User: A tryptophan on one strand of ArdR, a bacterial antirestriction protein, lies beneath the CDR3 loop of this nanobody. These are the sequences.

Target: MDKIIKLNKLIKIAERWRKVNKEYEAGVVLIWGSKAYGWKDQLRDPHQERPGAIAVDAAGQVFEAQGGDDYNGAKCWIRMKDSGVVN

Starting nanobody: DVQLVESGGGLVQPGGSLRLSCAYSGSISSRPPMDWYRQAPGKERELVAGIYSGIGTYADSTNYADSVKGRFTISRDSAKNTVYLQMNSLKPEDTAVYYCNAFDPWSSDPGEYWGQGTQVTVSS

The predicted pose of the binder on its target:
């Protein structure tokens, strides 16, 4: 899958969630696969999320929880970057 | 092998209250992220409220659709494997089938599960 298309899909999932949850204007929307499952007031506590979980902030920046394991959670949030803008 | 069973729907007058329950069982985590959705006739299913707690934490984070904030409260009793939706100050526009949804990113085979729904009717 094209990385730009994957990032845009995740951003749209978060936008759809925020459209319904309007008082949650800041923070990050938490996503697994293609489903938003939670929200945090800021990007923090990667150990509370399974490695591979996605966080999308209000500016559309996308982060992935990496490191660790399924039982202890992830070690860090890593910003997902693309090589350019959507073509 | 995952079962979600909603209950507590019914007919109520405007201004009234109902409490919905969703009992979850089977091959599912003890504290999975859970949502309530609703669908009125001829409309798309819409998110109403969600509840989430991270790995190793017992504190729940909740979120609400703008249309129900301040009137509805989602909560969880993990000892009973049950999530609740307390619906107060009910309005005719709350009339819908309410669905429990679980999405378990904590399992070895993450999946999304739905209940069969419970009817809520708000009418005089």
């Amino acid at each position: 899958m094209d990385k730009i298309i994957k990032l845009n899909k995740l951003i749209k999932i978060a936008e759809r969630w925020r459209k319904v949850n309007k008082e949650y204007e800041a923070g990050v929307v938490l996503i697994w696969g293609s489903k938003a499952y939670g929200w945090k007031d800021q990007l923090r506590d990667p150990h509370q999320e399974r490695p591979g979980a996605i966080a999308v902030d209000a500016a559309g920046q996308v982060f992935e929880a990496q490191g660790g394991d399924d039982y202890n959670g992830a070690k860090c949030w890593i910003r997902m970057k693309d090589s350019g803008v959507v073509n | 092998d995952v079962q979600l069973v909603e209950s507590g729907g019914g007919l109520v007058q405007p201004g009234g209250s109902l409490r919905l329950s969703c009992a979850y069982s089977g091959s599912i985590s003890s504290r999975p992220p859970m949502d309530w959705y609703r669908q009125a006739p001829g409309k798309e299913r819409e998110l109403v409220a969600g509840i989430y707690s991270g790995i190793g934490t017992y504190a729940d984070s909740t979120n609400y659709a703008d249309s129900v904030k301040g009137r509805f409260t989602i909560s969880r009793d993990s000892a009973k494997n049950t999530v609740y939706l307390q619906m107060n100050s009910l309005k005719p526009e709350d009339t819908a089938v309410y669905y429990c949804n679980a999405f378990d990113p904590w399992s070895s085979d993450p999946g999304e599960y739905w209940g069969q729904g419970t009817q809520v009717t708000v009418s005089s």

How do they meet?

Expert: Every structure and binding effect here comes from computation, not experiment. That tryptophan is the target's W32, and the binder's CDR3 covers it along with target K35, Y37 and R50. CDR2 reaches the target's Q48 and E49, while the framework meets the stretch from W17 to Y24. Numbering is sequential along each chain, not an antibody scheme. Each step changes the binder and is compared with the parent, the best design so far.

User: What does F103L do?

Expert: It brings a large predicted loss. In CDR3, F103 rests against target W32 and K35, and with leucine there is no reliable binding pose. A flat ring probably covers that surface better than a smaller, branched side chain.

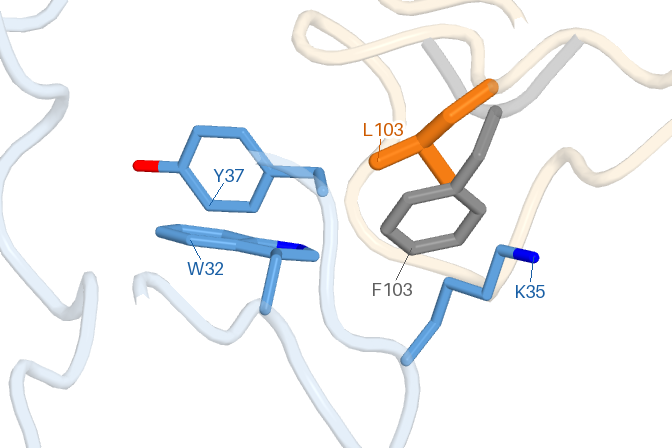
F103L on the parent's pose near target W32, K35 and Y37, with the old side chain gray, the new one orange and target residues blue. In every panel, a dashed line is a polar contact in that particular model; the text follows the consensus of the predictions, so the two can differ.

User: And D35L, in CDR1?

Expert: It scores far below the parent. Binder D35 forms a salt bridge with target K35, which leucine cannot do, and the variant finds no convincing pose. This particular arrangement may depend on that charge pair.

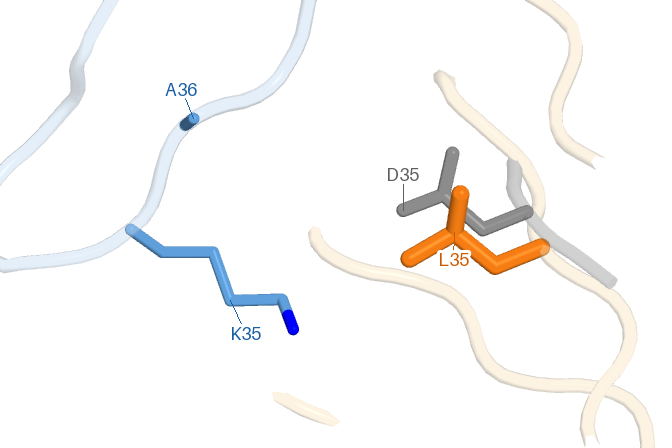
D35L beside target K35 and A36.

User: How about T57R/S107N?

Expert: The pair is predicted to diminish binding sharply. T57 in CDR2 only grazes target Q48, while S107 in CDR3 hydrogen-bonds through its backbone to target R50. The variant's placement is uncertain, and neither change can be singled out.

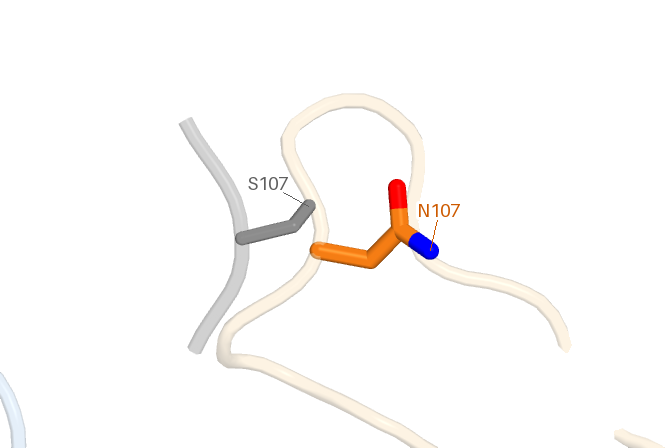
S107N, with no target residue near enough to draw.

User: What about G54R/F103W?

Expert: This is expected to be a much weaker binder. G54 in CDR2 brushes target Q48, and F103 lies on target W32 and K35. Both positions gain bulk, so crowding at either could explain why no clear pose emerges.

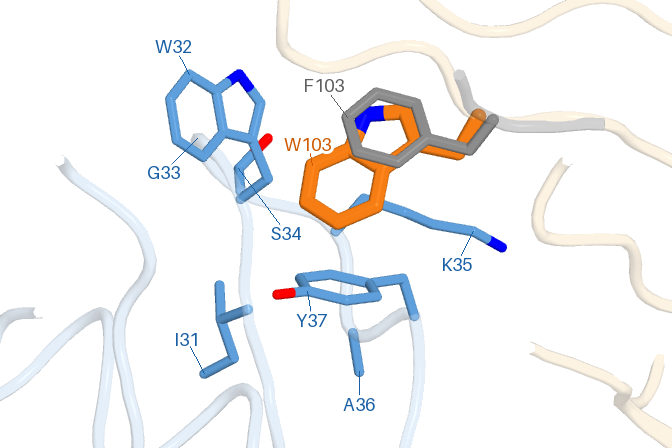
F103W on the parent's pose, beside target residues I31 through Y37.

User: And P105D/S107D, both in CDR3?

Expert: They are far inferior by the score, with no dependable pose. In the parent, both backbones bond to target R50, and P105 sits against target W32 and Y37. Acids might seem to suit the arginine, but placing one against aromatic rings is probably costly.

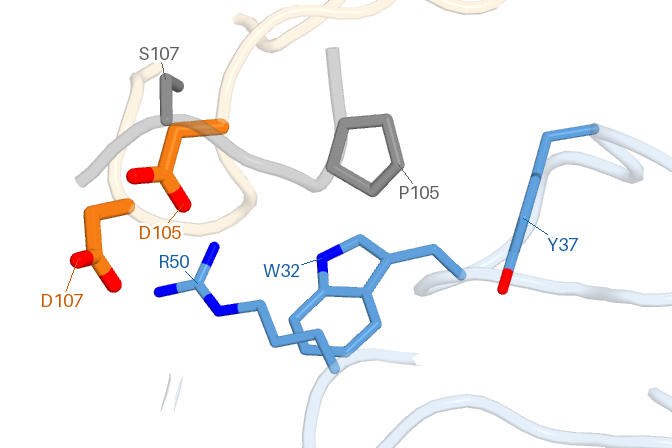
P105D/S107D on the parent's pose, with target W32, Y37 and R50.

User: What happens with T57S?

Expert: It scores level with the parent and is not kept. Either residue just skims target Q48, so threonine's methyl group seems to add little.

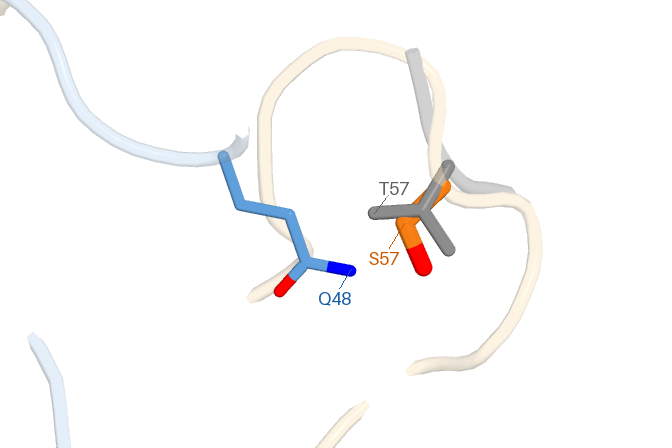
T57S next to target Q48.

User: And P105I?

Expert: It is predicted to boost binding greatly, and becomes the parent. Isoleucine keeps proline's contacts with target W32 and Y37 and the backbone bond to target R50, although binder W106 loses its packing against target Y37 and R50. The contacts alone do not explain the gain, but a larger hydrophobic side chain may fit the rings more snugly.

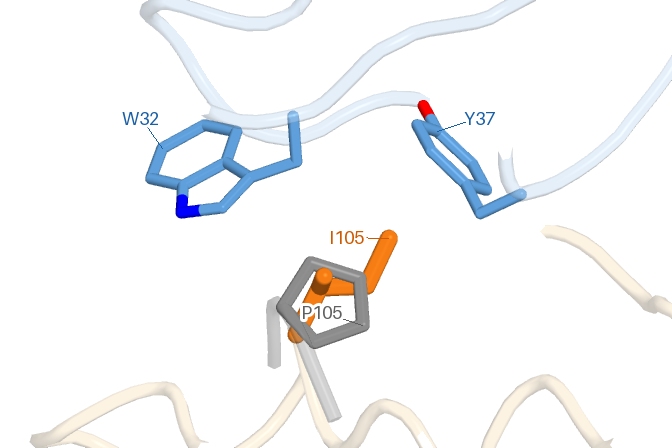
P105I against target W32 and Y37.

User: What does P110F do?

Expert: It scores far below the new parent. P110 in CDR3 nestles against target W32 and R50, and the phenylalanine variant has no trustworthy pose. The ring may be too big, or the loop may need proline's rigidity.

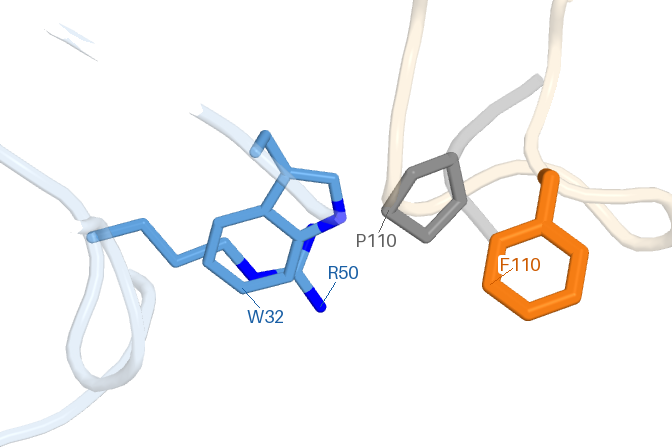
P110F on the parent's pose, near target W32 and R50.

User: How does F103Y/P110D fare?

Expert: It gives a large predicted loss and no settled pose. Both original residues touch target W32, with F103 also on target K35 and P110 on target R50. Adding a hydroxyl and a charge around the tryptophan may be unfavorable, though their effects cannot be separated.

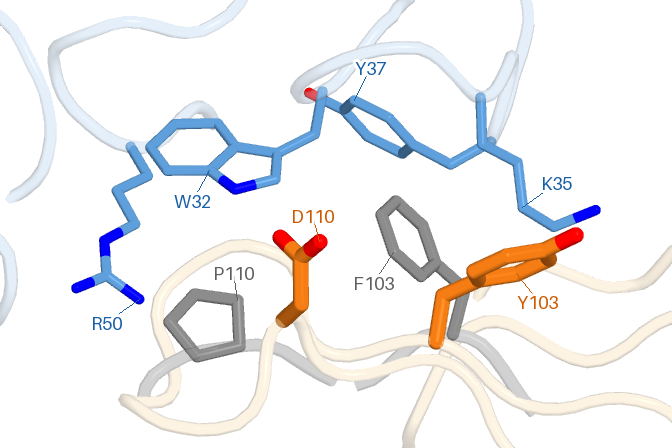
F103Y/P110D on the parent's pose, with target W32, K35, Y37 and R50.

User: And I105T?

Expert: It is expected to be a far weaker binder, and cannot be placed reliably. Threonine is branched like isoleucine but smaller and polar, which suggests that target W32 and Y37 favor hydrophobic bulk over branching alone.

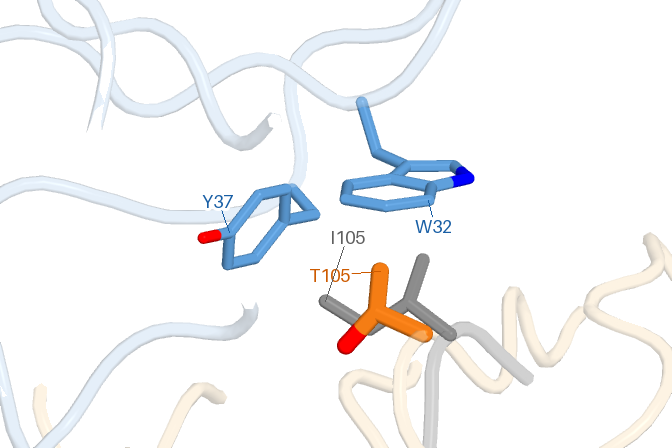
I105T beside target W32 and Y37.

User: What about Y52L/I55V, in CDR2?

Expert: The pair is far inferior by the score. Y52 lies against target L30, Y37 and G38 and hydrogen-bonds to target E49. I55 contacts target Q48 and E49, with a backbone bond to Q48. No firm pose remains. Losing the ring and hydroxyl is a plausible cause, but this step does not isolate it.

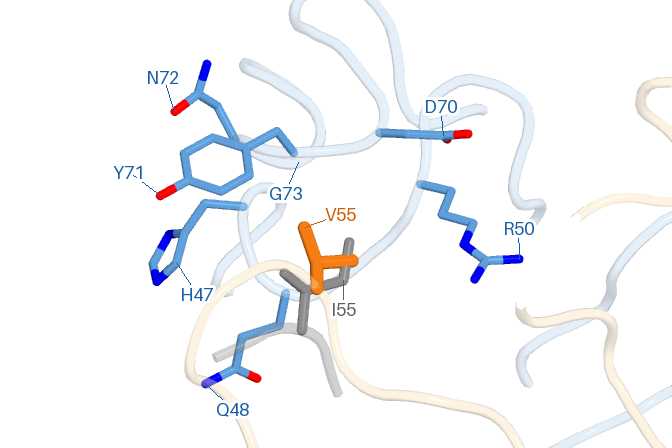
I55V among target H47, Q48, R50 and D70 through G73.

User: And Y52F/I105P?

Expert: These are predicted to diminish binding severely, leaving the pose in doubt. Phenylalanine cannot hydrogen-bond to target E49, and proline undoes the earlier gain against target W32 and Y37. That reversal could account for much of the loss, so the hydroxyl's value stays unclear.

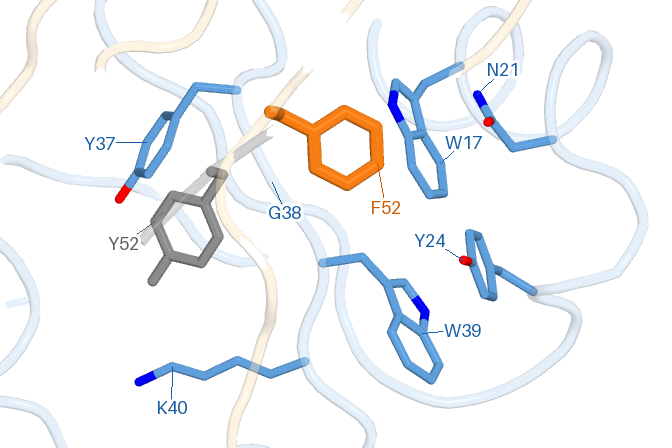
Y52F with target W17, N21, Y24 and Y37 through K40.

User: What does D35L/S53V do?

Expert: It scores clearly above the parent, and both changes carry forward. The pose shifts. L35 gives up the salt bridge to target K35 and lightly touches target Y37 and G38, while V53 in CDR2 grazes target Q48, where serine had no steady contact. Binder R31 gains hydrogen bonds to the backbone of target D70 and Y71, and binder E44 meets target V20. Binder Y37 loses its bond to target K35, and binder Y52 leaves target Y37 and G38.

D35L alone was a large predicted loss in the starting design, so its effect seems to depend on its company, now V53 and I105.

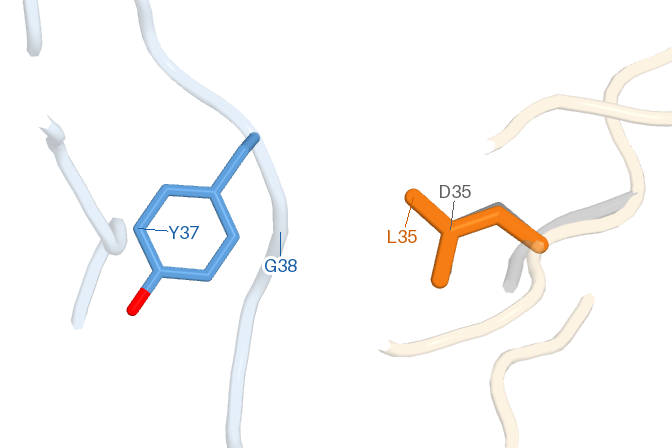
D35L near target Y37 and G38, with the parent laid onto the variant's pose.

User: How about Y52D/I105V?

Expert: It is a large predicted loss. Y52 now rests on target L30 and K40 and bonds to target Q48 and the backbone of target W39. Aspartate only packs against Q48 and sits near target E49, where like charges probably repel. V105 keeps target W32, Y37 and the backbone bond to R50, but no longer packs against that arginine. Elsewhere, binder N63 gains a bond to the target W39 backbone, and binder E44 leaves target V20. Either change could contribute.

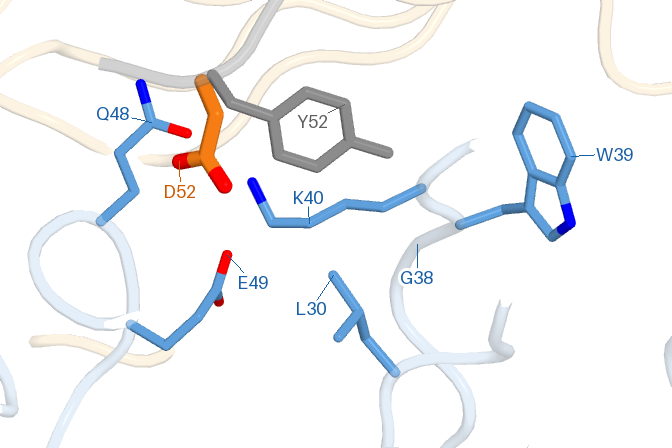
Y52D with target L30, G38, W39, K40, Q48 and E49.

User: And I55V/Y58R, in CDR2?

Expert: The pair is clearly superior by the score and becomes the parent. V55 keeps isoleucine's contact with target N72 and adds target H47, while R58 lies against H47 as tyrosine did. The smaller valine may let the loop settle closer, but the credit cannot be divided. I55V's earlier predicted loss came with Y52L and from a different parent pose.

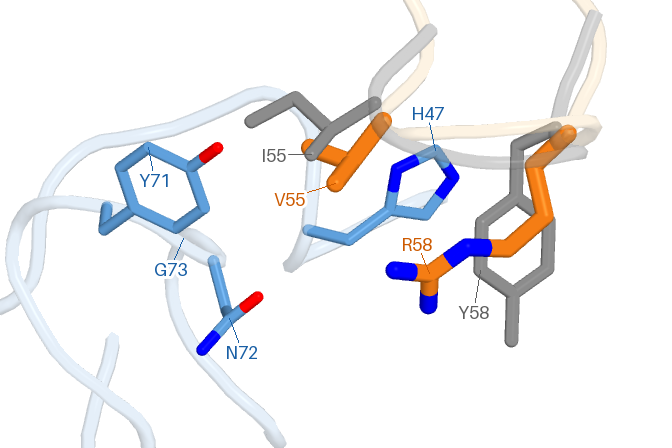
I55V/Y58R beside target H47, Y71, N72 and G73.

User: What happens with Y52H?

Expert: Predicted binding is essentially unchanged, so tyrosine stays. Histidine still packs against target K40 and Q48. It trades target L30 and the hydrogen bonds to W39 and Q48 for target Y37 and a bond to E49. Another polar ring can apparently serve here.

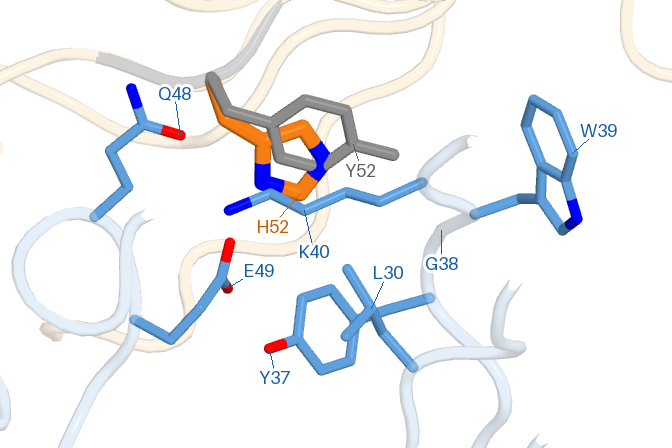
Y52H among target L30, Y37 through K40, Q48 and E49.

User: And V53S?

Expert: It is expected to be a plainly weaker binder. Both residues only brush target Q48. Binder V55 loses target H47, although binder S61 gains a bond to target D45 and binder W106 reaches target Q48. This isolates a benefit of valine in this parent, perhaps through the shape of CDR2.

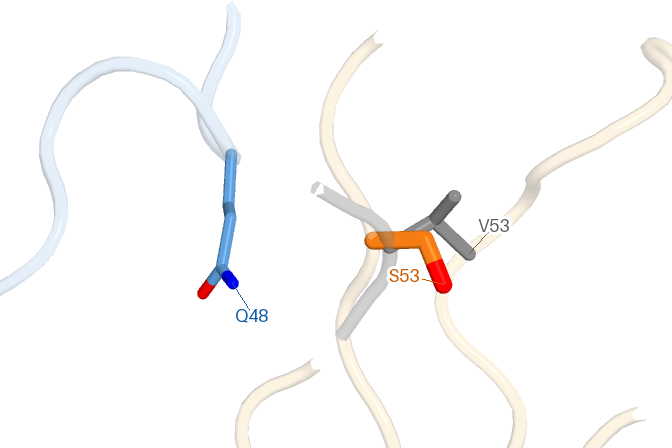
V53S next to target Q48.

User: What about G54L/A59R, in CDR2?

Expert: It scores far below the parent and yields no credible pose. G54 skims target H47 and Q48, and the backbone of A59 bonds to Q48. Larger side chains may not fit, or the loop may need glycine's flexibility.

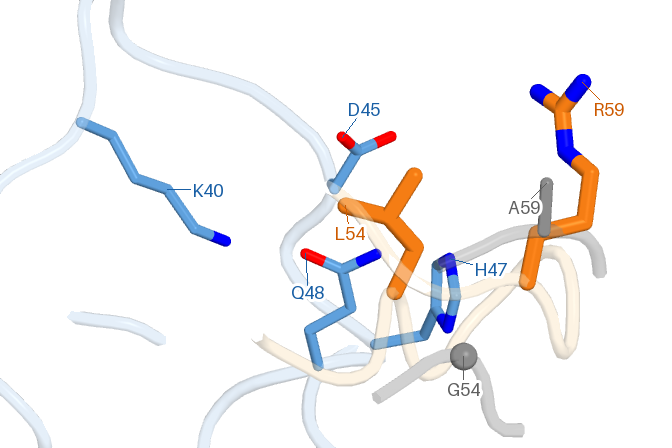
G54L/A59R on the parent's pose, near target K40, D45, H47 and Q48.

User: And R58K?

Expert: It ties with the parent by the score, so arginine stays. Both long, positive side chains lie against target H47, suggesting that arginine's particular head group is not needed.

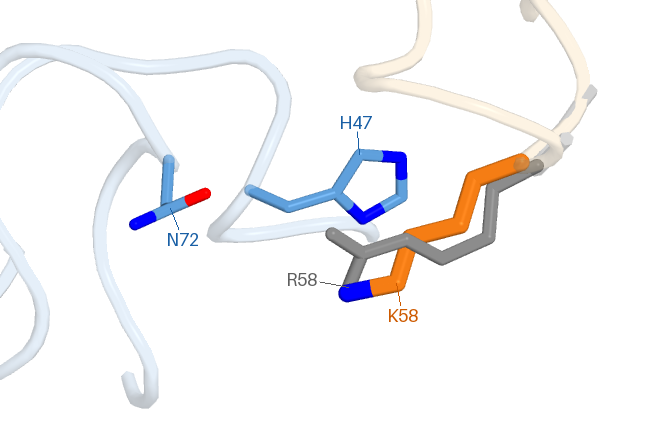
R58K beside target H47 and N72.

User: Which design is best overall?

Expert: The one carrying D35L/S53V/I55V/Y58R/P105I. It is expected to be a much stronger binder than the start, and its interface is modelled with confidence.

Final nanobody: DVQLVESGGGLVQPGGSLRLSCAYSGSISSRPPMLWYRQAPGKERELVAGIYVGVGTRADSTNYADSVKGRFTISRDSAKNTVYLQMNSLKPEDTAVYYCNAFDIWSSDPGEYWGQGTQVTVSS

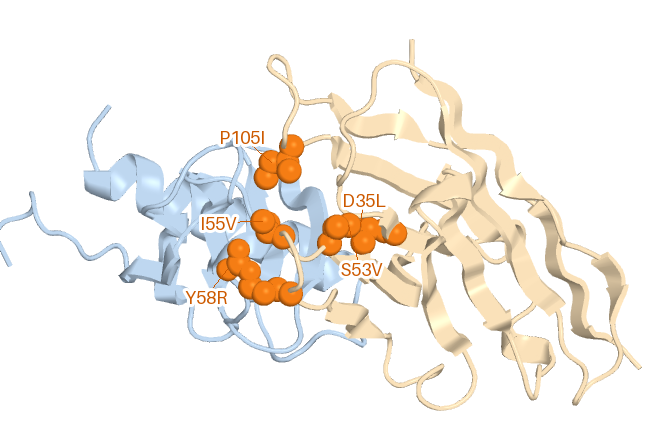
The final complex, with the target pale blue, the binder pale orange and side chains that differ from the start as orange spheres.

User: So what does ArdR want from a binder?

Expert: The predictions favor hydrophobic cover for target W32 and Y37: phenylalanine at binder 103 and isoleucine at 105, with P110 also against W32. Around them, the backbone at binder 105 and 107 bonds to target R50, and binder E112 pairs with target K35.

In CDR2, they favor a polar ring at 52, valine at 53, and valine at 55 together with arginine or lysine at 58, facing target H47. L35 is favored only in company with V53 and I105. Binder framework residues L47 and N63 through S67 add contacts to target W17, N21, E23, Y24 and W39 to R44, though no step tests them.

The predictions argue against leucine at 103, threonine at 105 and phenylalanine at 110. On the less certain evidence of paired changes, they also disfavor bulk at G54, an acid at 52 near target E49, and acids against target W32.